The target is the chemotaxis protein CheY from Pseudomonadota.

Target sequence: MTNSKTVHLVDDDEAIRHSASFMLRHAGYTVKTYKDGVTFLDEVTPEDSGCVLLDVRMPVMDGLAVQKAMASKGIAMPVVVLTGHGDVSVAVEAMKGGAIDFLEKPYEKSALLTAIENGLAAVKNRDSHDRRQQEAAALIAQLTPREKEVLERLVAGLTNKMIAEELDISHRTVEIHRANLMEKLEADSLSAALRIAFAAGLDEESPTA

Starting minibinder sequence: SELERELRAKLAELKIFNRFVREMAQEEARAKRAYRRDKSKRQDFIDAAKEHKFVAEARGMLIEEIEEVRAKL

All structures and effects described here are predictions from a structural model, plausible but untested by experiment.

Round 1 makes the replacement L62V in the binder's second helix, where Leu62 rests against the target's Phe22. The change is expected to reduce affinity sharply, and the starting design remains the incumbent, the best design so far. The variant has no reliably modelled binding pose. Valine is still hydrophobic, but it is shorter and less suited to a helix, so it may fail to reach the aromatic ring.

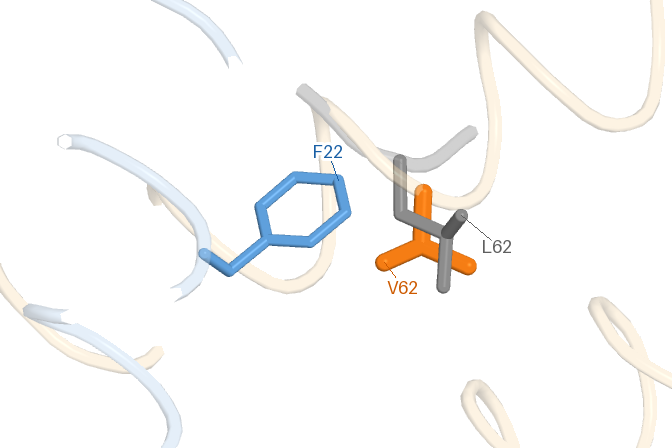
L62V beside target Phe22, with the old side chain in gray, the new one in orange and the target in blue. These views use one predicted model apiece and draw its polar contacts as dashes; the text counts only contacts that most of the models share.

Round 2 tries V55E at a binder valine that touches the target's Ala15. A large loss of affinity is predicted, and the replacement is dropped. No dependable complex emerges. A likely reason is that glutamate brings a charge to a small nonpolar contact, where it would shed water without gaining a partner.

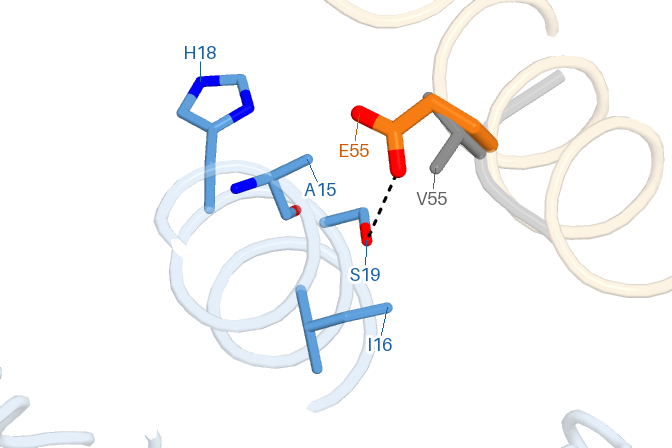
V55E with target Ala15, Ile16, His18 and Ser19.

In round 3, A58L enlarges a binder alanine that lies against the target's Ser19 and Met23. This is expected to reduce affinity greatly, so alanine stays. The model cannot place the variant with confidence. The two helices probably approach so closely here that a methyl group fits and leucine does not.

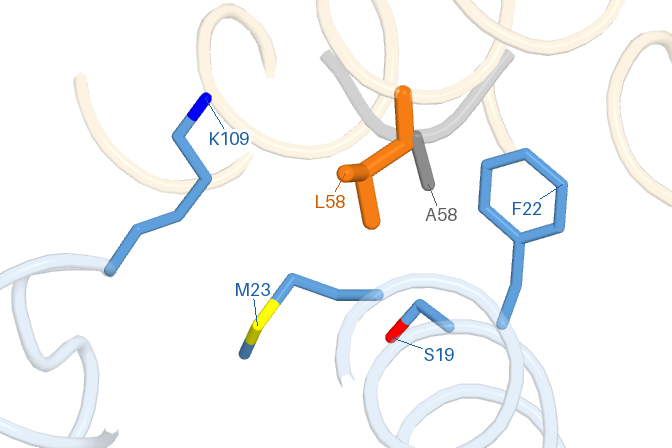
A58L with target Ser19, Phe22, Met23 and Lys109.

Round 4 tests E51Y. The binder's Glu51 contacts the target's Ile16 and Pro106, with its negative charge close to that of target Asp13. The replacement is expected to enhance affinity, and this design becomes the incumbent. Tyr51 keeps both nonpolar contacts, although binder Gln43 loses its hydrogen bond to target His85. The gain plausibly comes from removing charge repulsion while offering a ring to a hydrophobic patch.

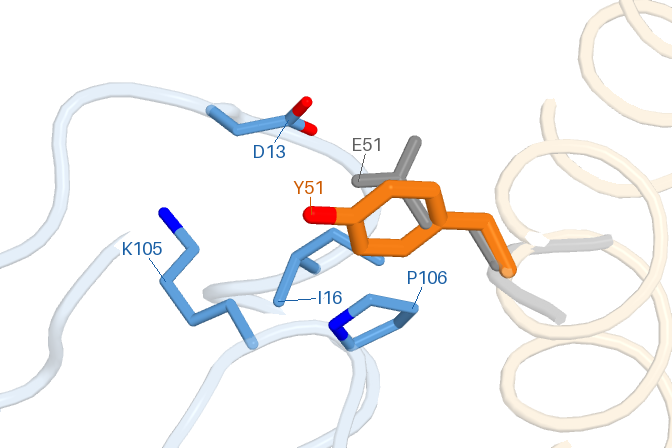
E51Y with target Asp13, Ile16, Lys105 and Pro106.

Round 5 moves to the first helix with M24A, shortening a binder methionine that reaches the target's Ile16. Predicted affinity falls, and Met24 is retained. Alanine makes no lasting contact with the target. Binder Tyr51 leaves target Pro106 to touch and hydrogen-bond with target Asp13, and binder Glu13 loses its hydrogen bond to target His18. Methionine thus appears both to supply packing and to steady other contacts.

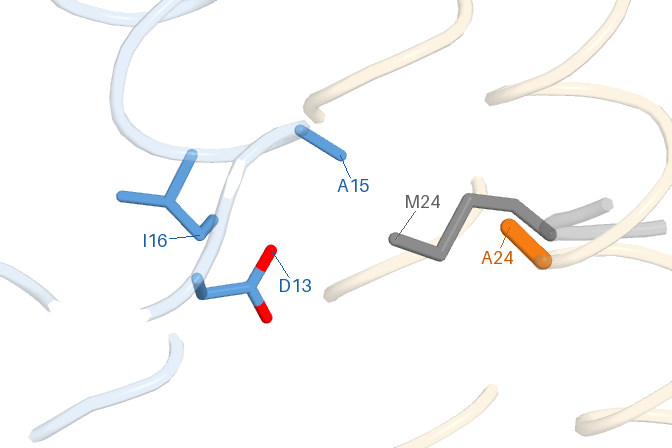
M24A with target Asp13, Ala15 and Ile16.

Round 6 brings F20H, where the binder's phenylalanine lies across the target's Glu14, Ala15 and His18. Affinity is expected to stay about the same, and the incumbent keeps Phe20. Histidine touches the same residues and adds a hydrogen bond to target His18. That bond may only repay the cost of taking a more polar ring out of water.

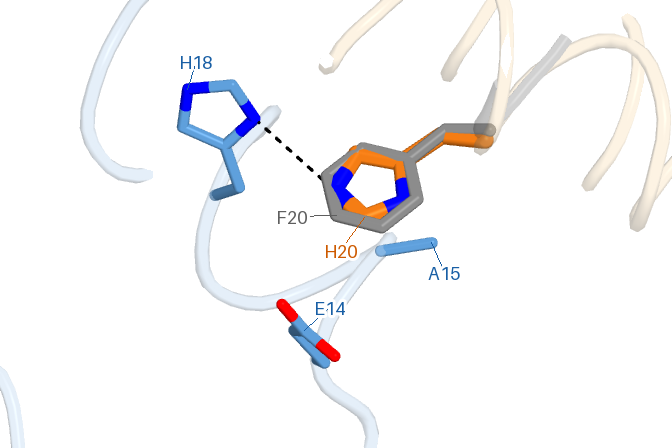
F20H with target Glu14, Ala15 and His18.

In round 7, D47Y replaces a second-helix aspartate that touches the target's Pro106. The replacement is expected to reduce affinity and is set aside. Tyrosine keeps the proline contact and both touches and hydrogen-bonds to target His85, but binder Phe54 loses contact with target Glu108. The larger ring may win its local contacts at the expense of the fit nearby.

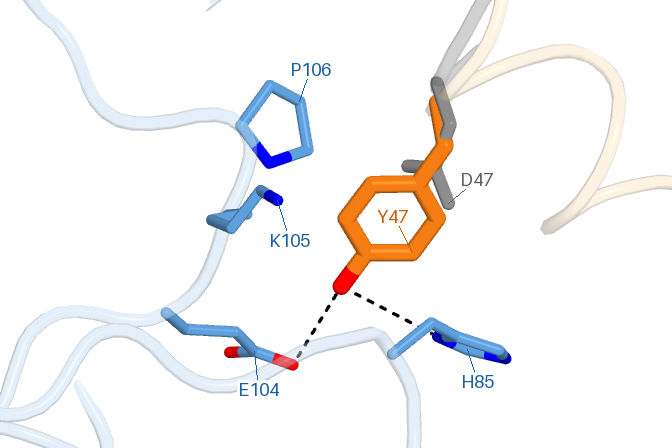
D47Y with target His85, Glu104, Lys105 and Pro106.

Round 8 applies A58L to the incumbent carrying Tyr51, in which binder Ala58 still meets the target's Ser19 and Met23. Once more, the expected reduction in affinity is large, and alanine is kept. Again no convincing pose is found. The same result in both backgrounds suggests a local shortage of space that Tyr51 does not relieve.

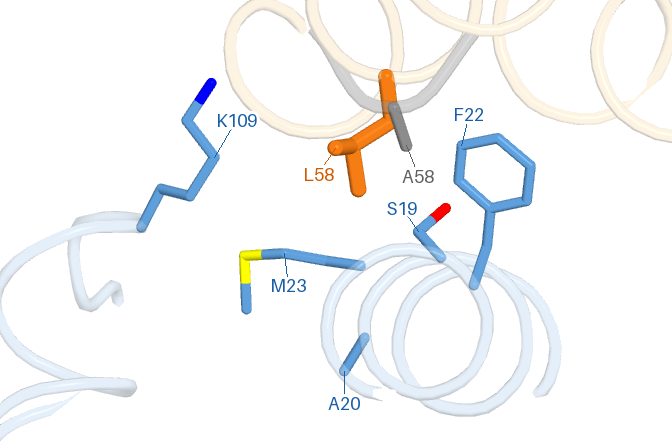
A58L with target Ser19, Ala20, Phe22, Met23 and Lys109.

Round 9 examines M61R. The binder's Met61 sits among the target's Phe22, Met23, His26 and Lys109. Arginine is expected to reduce affinity severely and is not adopted. The binder's placement becomes uncertain, so new contacts cannot be assigned. Presumably a positive charge is poorly accommodated in this largely nonpolar site, especially beside a lysine.

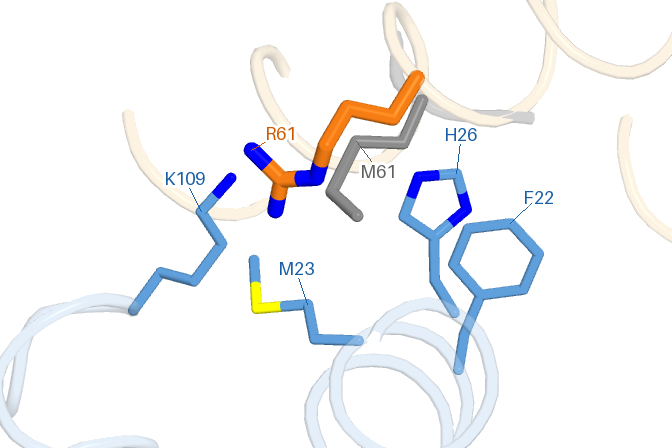
M61R laid onto the earlier design's pose, with target Phe22, Met23, His26 and Lys109.

Round 10 makes F54I at a binder ring surrounded by the target's Ile16, Ser19, Ala20, Met23, Tyr107 and Glu108. Modelled affinity drops steeply, leaving the incumbent unchanged. The variant yields no trustworthy pose. Phenylalanine bridges a target helix and the neighbouring loop, and the smaller, branched isoleucine probably cannot fill that space despite being hydrophobic too.

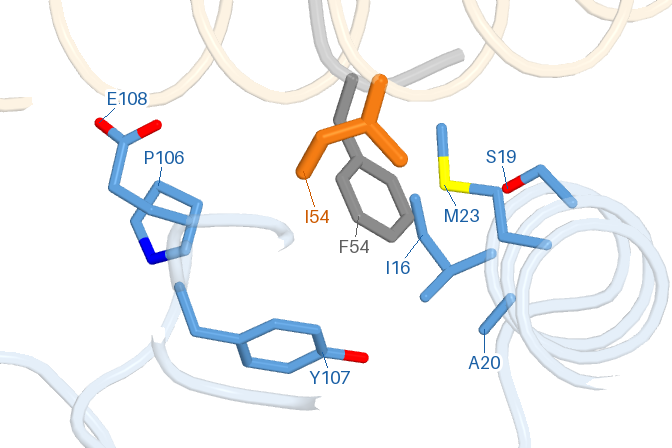
F54I with target Ile16, Ser19, Ala20, Met23, Pro106, Tyr107 and Glu108.

Round 11 returns to the binder leucine beside target Phe22 with L62F. This replacement is expected to reduce affinity, so Leu62 stays. The new ring still touches Phe22, but binder Phe17 loses target Ser19 and binder Phe54 loses target Ile16. Extra bulk may nudge the helices out of position. Taken with the valine result, this suggests that the site suits leucine's particular size and shape.

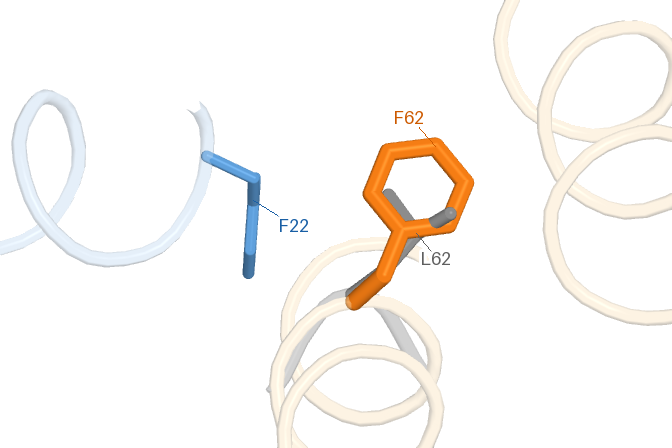
L62F with target Phe22.

In round 12, K50Y replaces a binder lysine that leans on the target's Pro106. The prediction is a major reduction in affinity, and lysine is retained. No well-defined complex is obtained, so contacts offer no explanation. Aromatic rings often stack well on proline, but this spot may need a flexible chain or a positive charge.

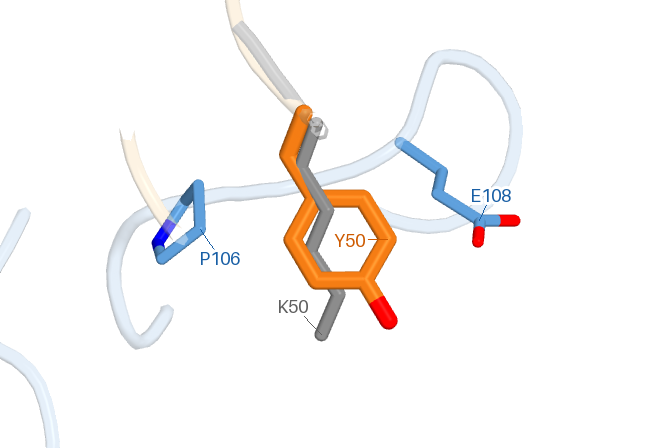
K50Y with target Pro106 and Glu108.

Round 13 tests F17Q in the first helix, where the binder's Phe17 covers the target's His18, Ser19 and Phe22. Glutamine is expected to reduce affinity, and the incumbent stands. The new side chain only grazes His18 and Phe22. A slender, polar amide is probably a poor substitute for a broad nonpolar face against these rings.

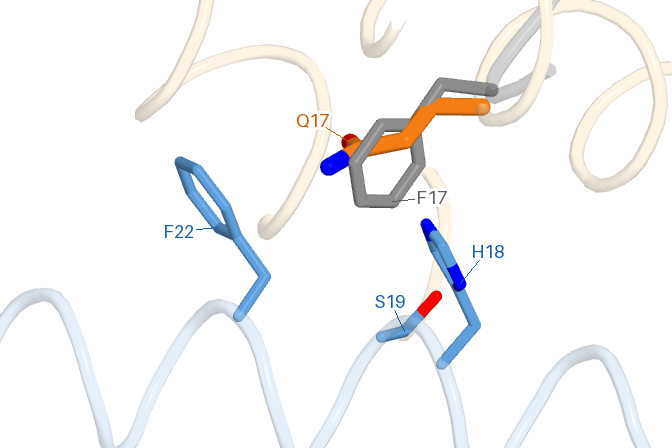
F17Q with target His18, Ser19 and Phe22.

Round 14 tries F17P, removing the same binder ring from target His18, Ser19 and Phe22. Here the predicted loss of affinity is large, and Phe17 again stays. The model settles on no credible pose. Besides giving up the ring, proline lacks the backbone amide hydrogen that a helix uses for bonding, so it may distort the first helix.

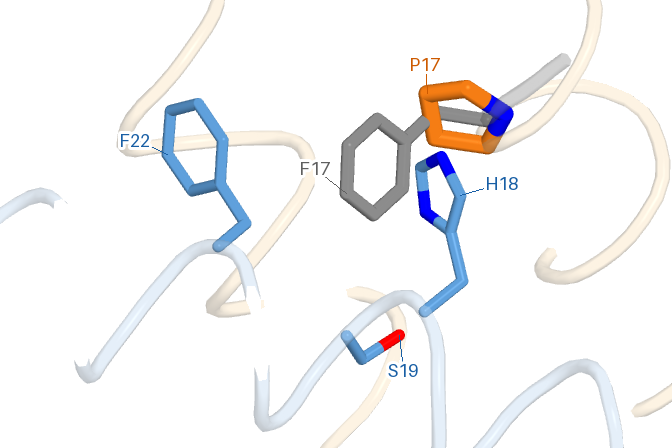
F17P with target His18, Ser19 and Phe22.

In round 15, E13D shortens the binder's Glu13, which both touches and hydrogen-bonds to the target's His18. The replacement is expected to enhance affinity and joins Tyr51 in the incumbent. Aspartate keeps the hydrogen bond without the packing, while binder Gln43 and Asp47 each gain a hydrogen bond to target His85. The shorter link may let the binder settle in a way that helps these distant contacts.

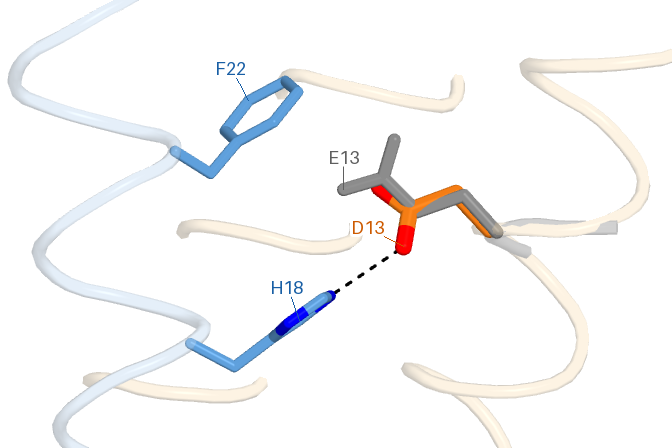
E13D with target His18 and Phe22.

Round 16 reverses a charge with E65K. The binder's Glu65 lies against the target's Phe22 and His26 and hydrogen-bonds to the latter. This is expected to enhance affinity greatly, and the variant becomes the incumbent. Lys65 retains only the packing against His26, and a salt bridge between binder Arg19 and target Glu14 disappears. These contacts do not explain the gain. A more favorable charge balance along the binder's glutamate-rich helix is one possibility.

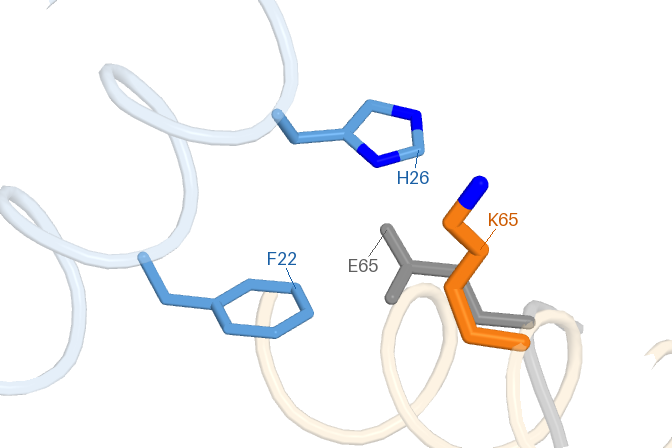
E65K with target Phe22 and His26.

Round 17 makes D13E, restoring glutamate where the binder's aspartate hydrogen-bonds to the target's His18. A large reduction in affinity is expected, so the binder keeps Asp13. Glutamate still forms the bond, but the binder shifts on the target. As in round 15, side-chain length seems to govern how the binder sits, even when the charge and bonding partner are the same.

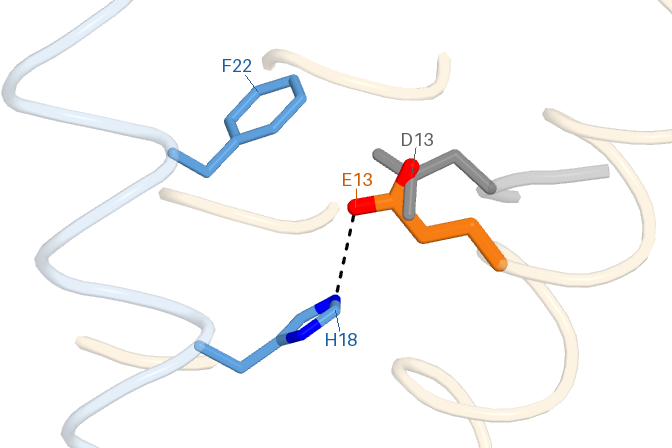
D13E with target His18 and Phe22.

Round 18 tests M61V at the binder methionine that now contacts the target's Phe22, Met23 and His26. Valine is expected to reduce affinity strongly and is not kept. It touches Phe22 and His26 but no longer Met23. Binder Asp47 also loses its hydrogen bond to target His85, and binder Phe54 loses target Ile16 and Glu108. With the arginine result, this suggests that the position needs both reach and nonpolar character.

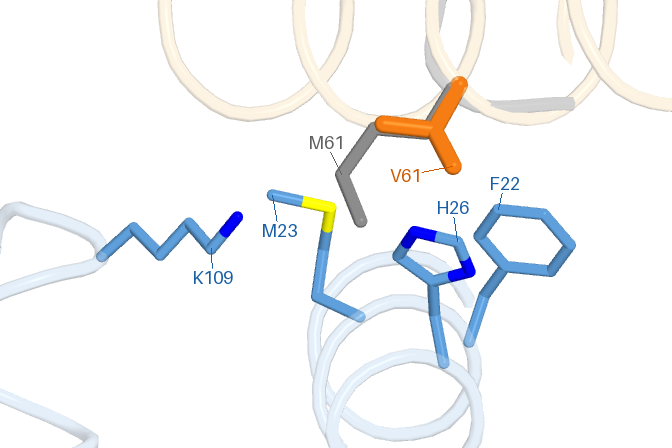
M61V with target Phe22, Met23, His26 and Lys109.

The best design overall carries E13D/E51Y/E65K, a combination expected to enhance affinity greatly over the starting design.

Final sequence: SELERELRAKLADLKIFNRFVREMAQEEARAKRAYRRDKSKRQDFIDAAKYHKFVAEARGMLIEKIEEVRAKL

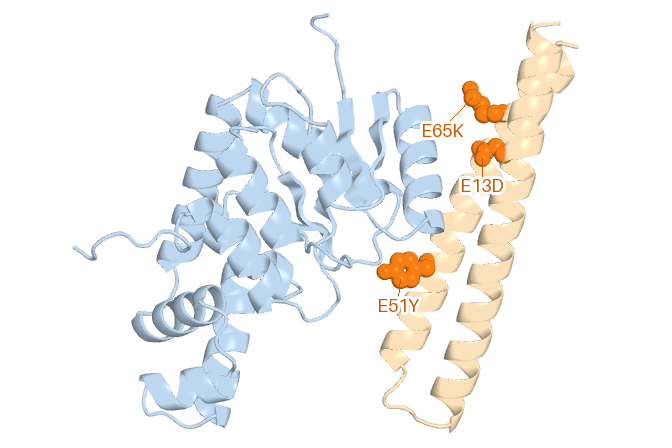
The final complex, with the target in pale blue, the binder in pale orange and the side chains of E13D/E51Y/E65K as orange spheres.

Against this target, the predictions favor a closely fitted hydrophobic face laid along the target helix from Glu14 to His26 and onto the loop around Pro106. On the binder's first helix, they favor an aromatic ring at 17 and a long nonpolar chain at 24, while position 20 accepts phenylalanine or histidine about equally. On the second helix, the core is carried by the broad ring of Phe54, nonpolar Val55, small Ala58, long and flexible Met61, and medium-sized Leu62.

Around that core, the predictions favor a binder with a short aspartate at 13 to hydrogen-bond with target His18, a neutral tyrosine at 51 near target Asp13, and lysine over glutamate at 65. Binder Asp47 and Lys50 are both preferred to tyrosine beside target Pro106. The changes to avoid are new charges at binder positions 55 and 61, extra bulk at 58 and 62, shorter side chains at 24, 54, 61 and 62, and a polar amide or proline at 17. An added hydrogen bond is not enough to raise predicted affinity, so each replacement is best judged by its effect on the whole interface.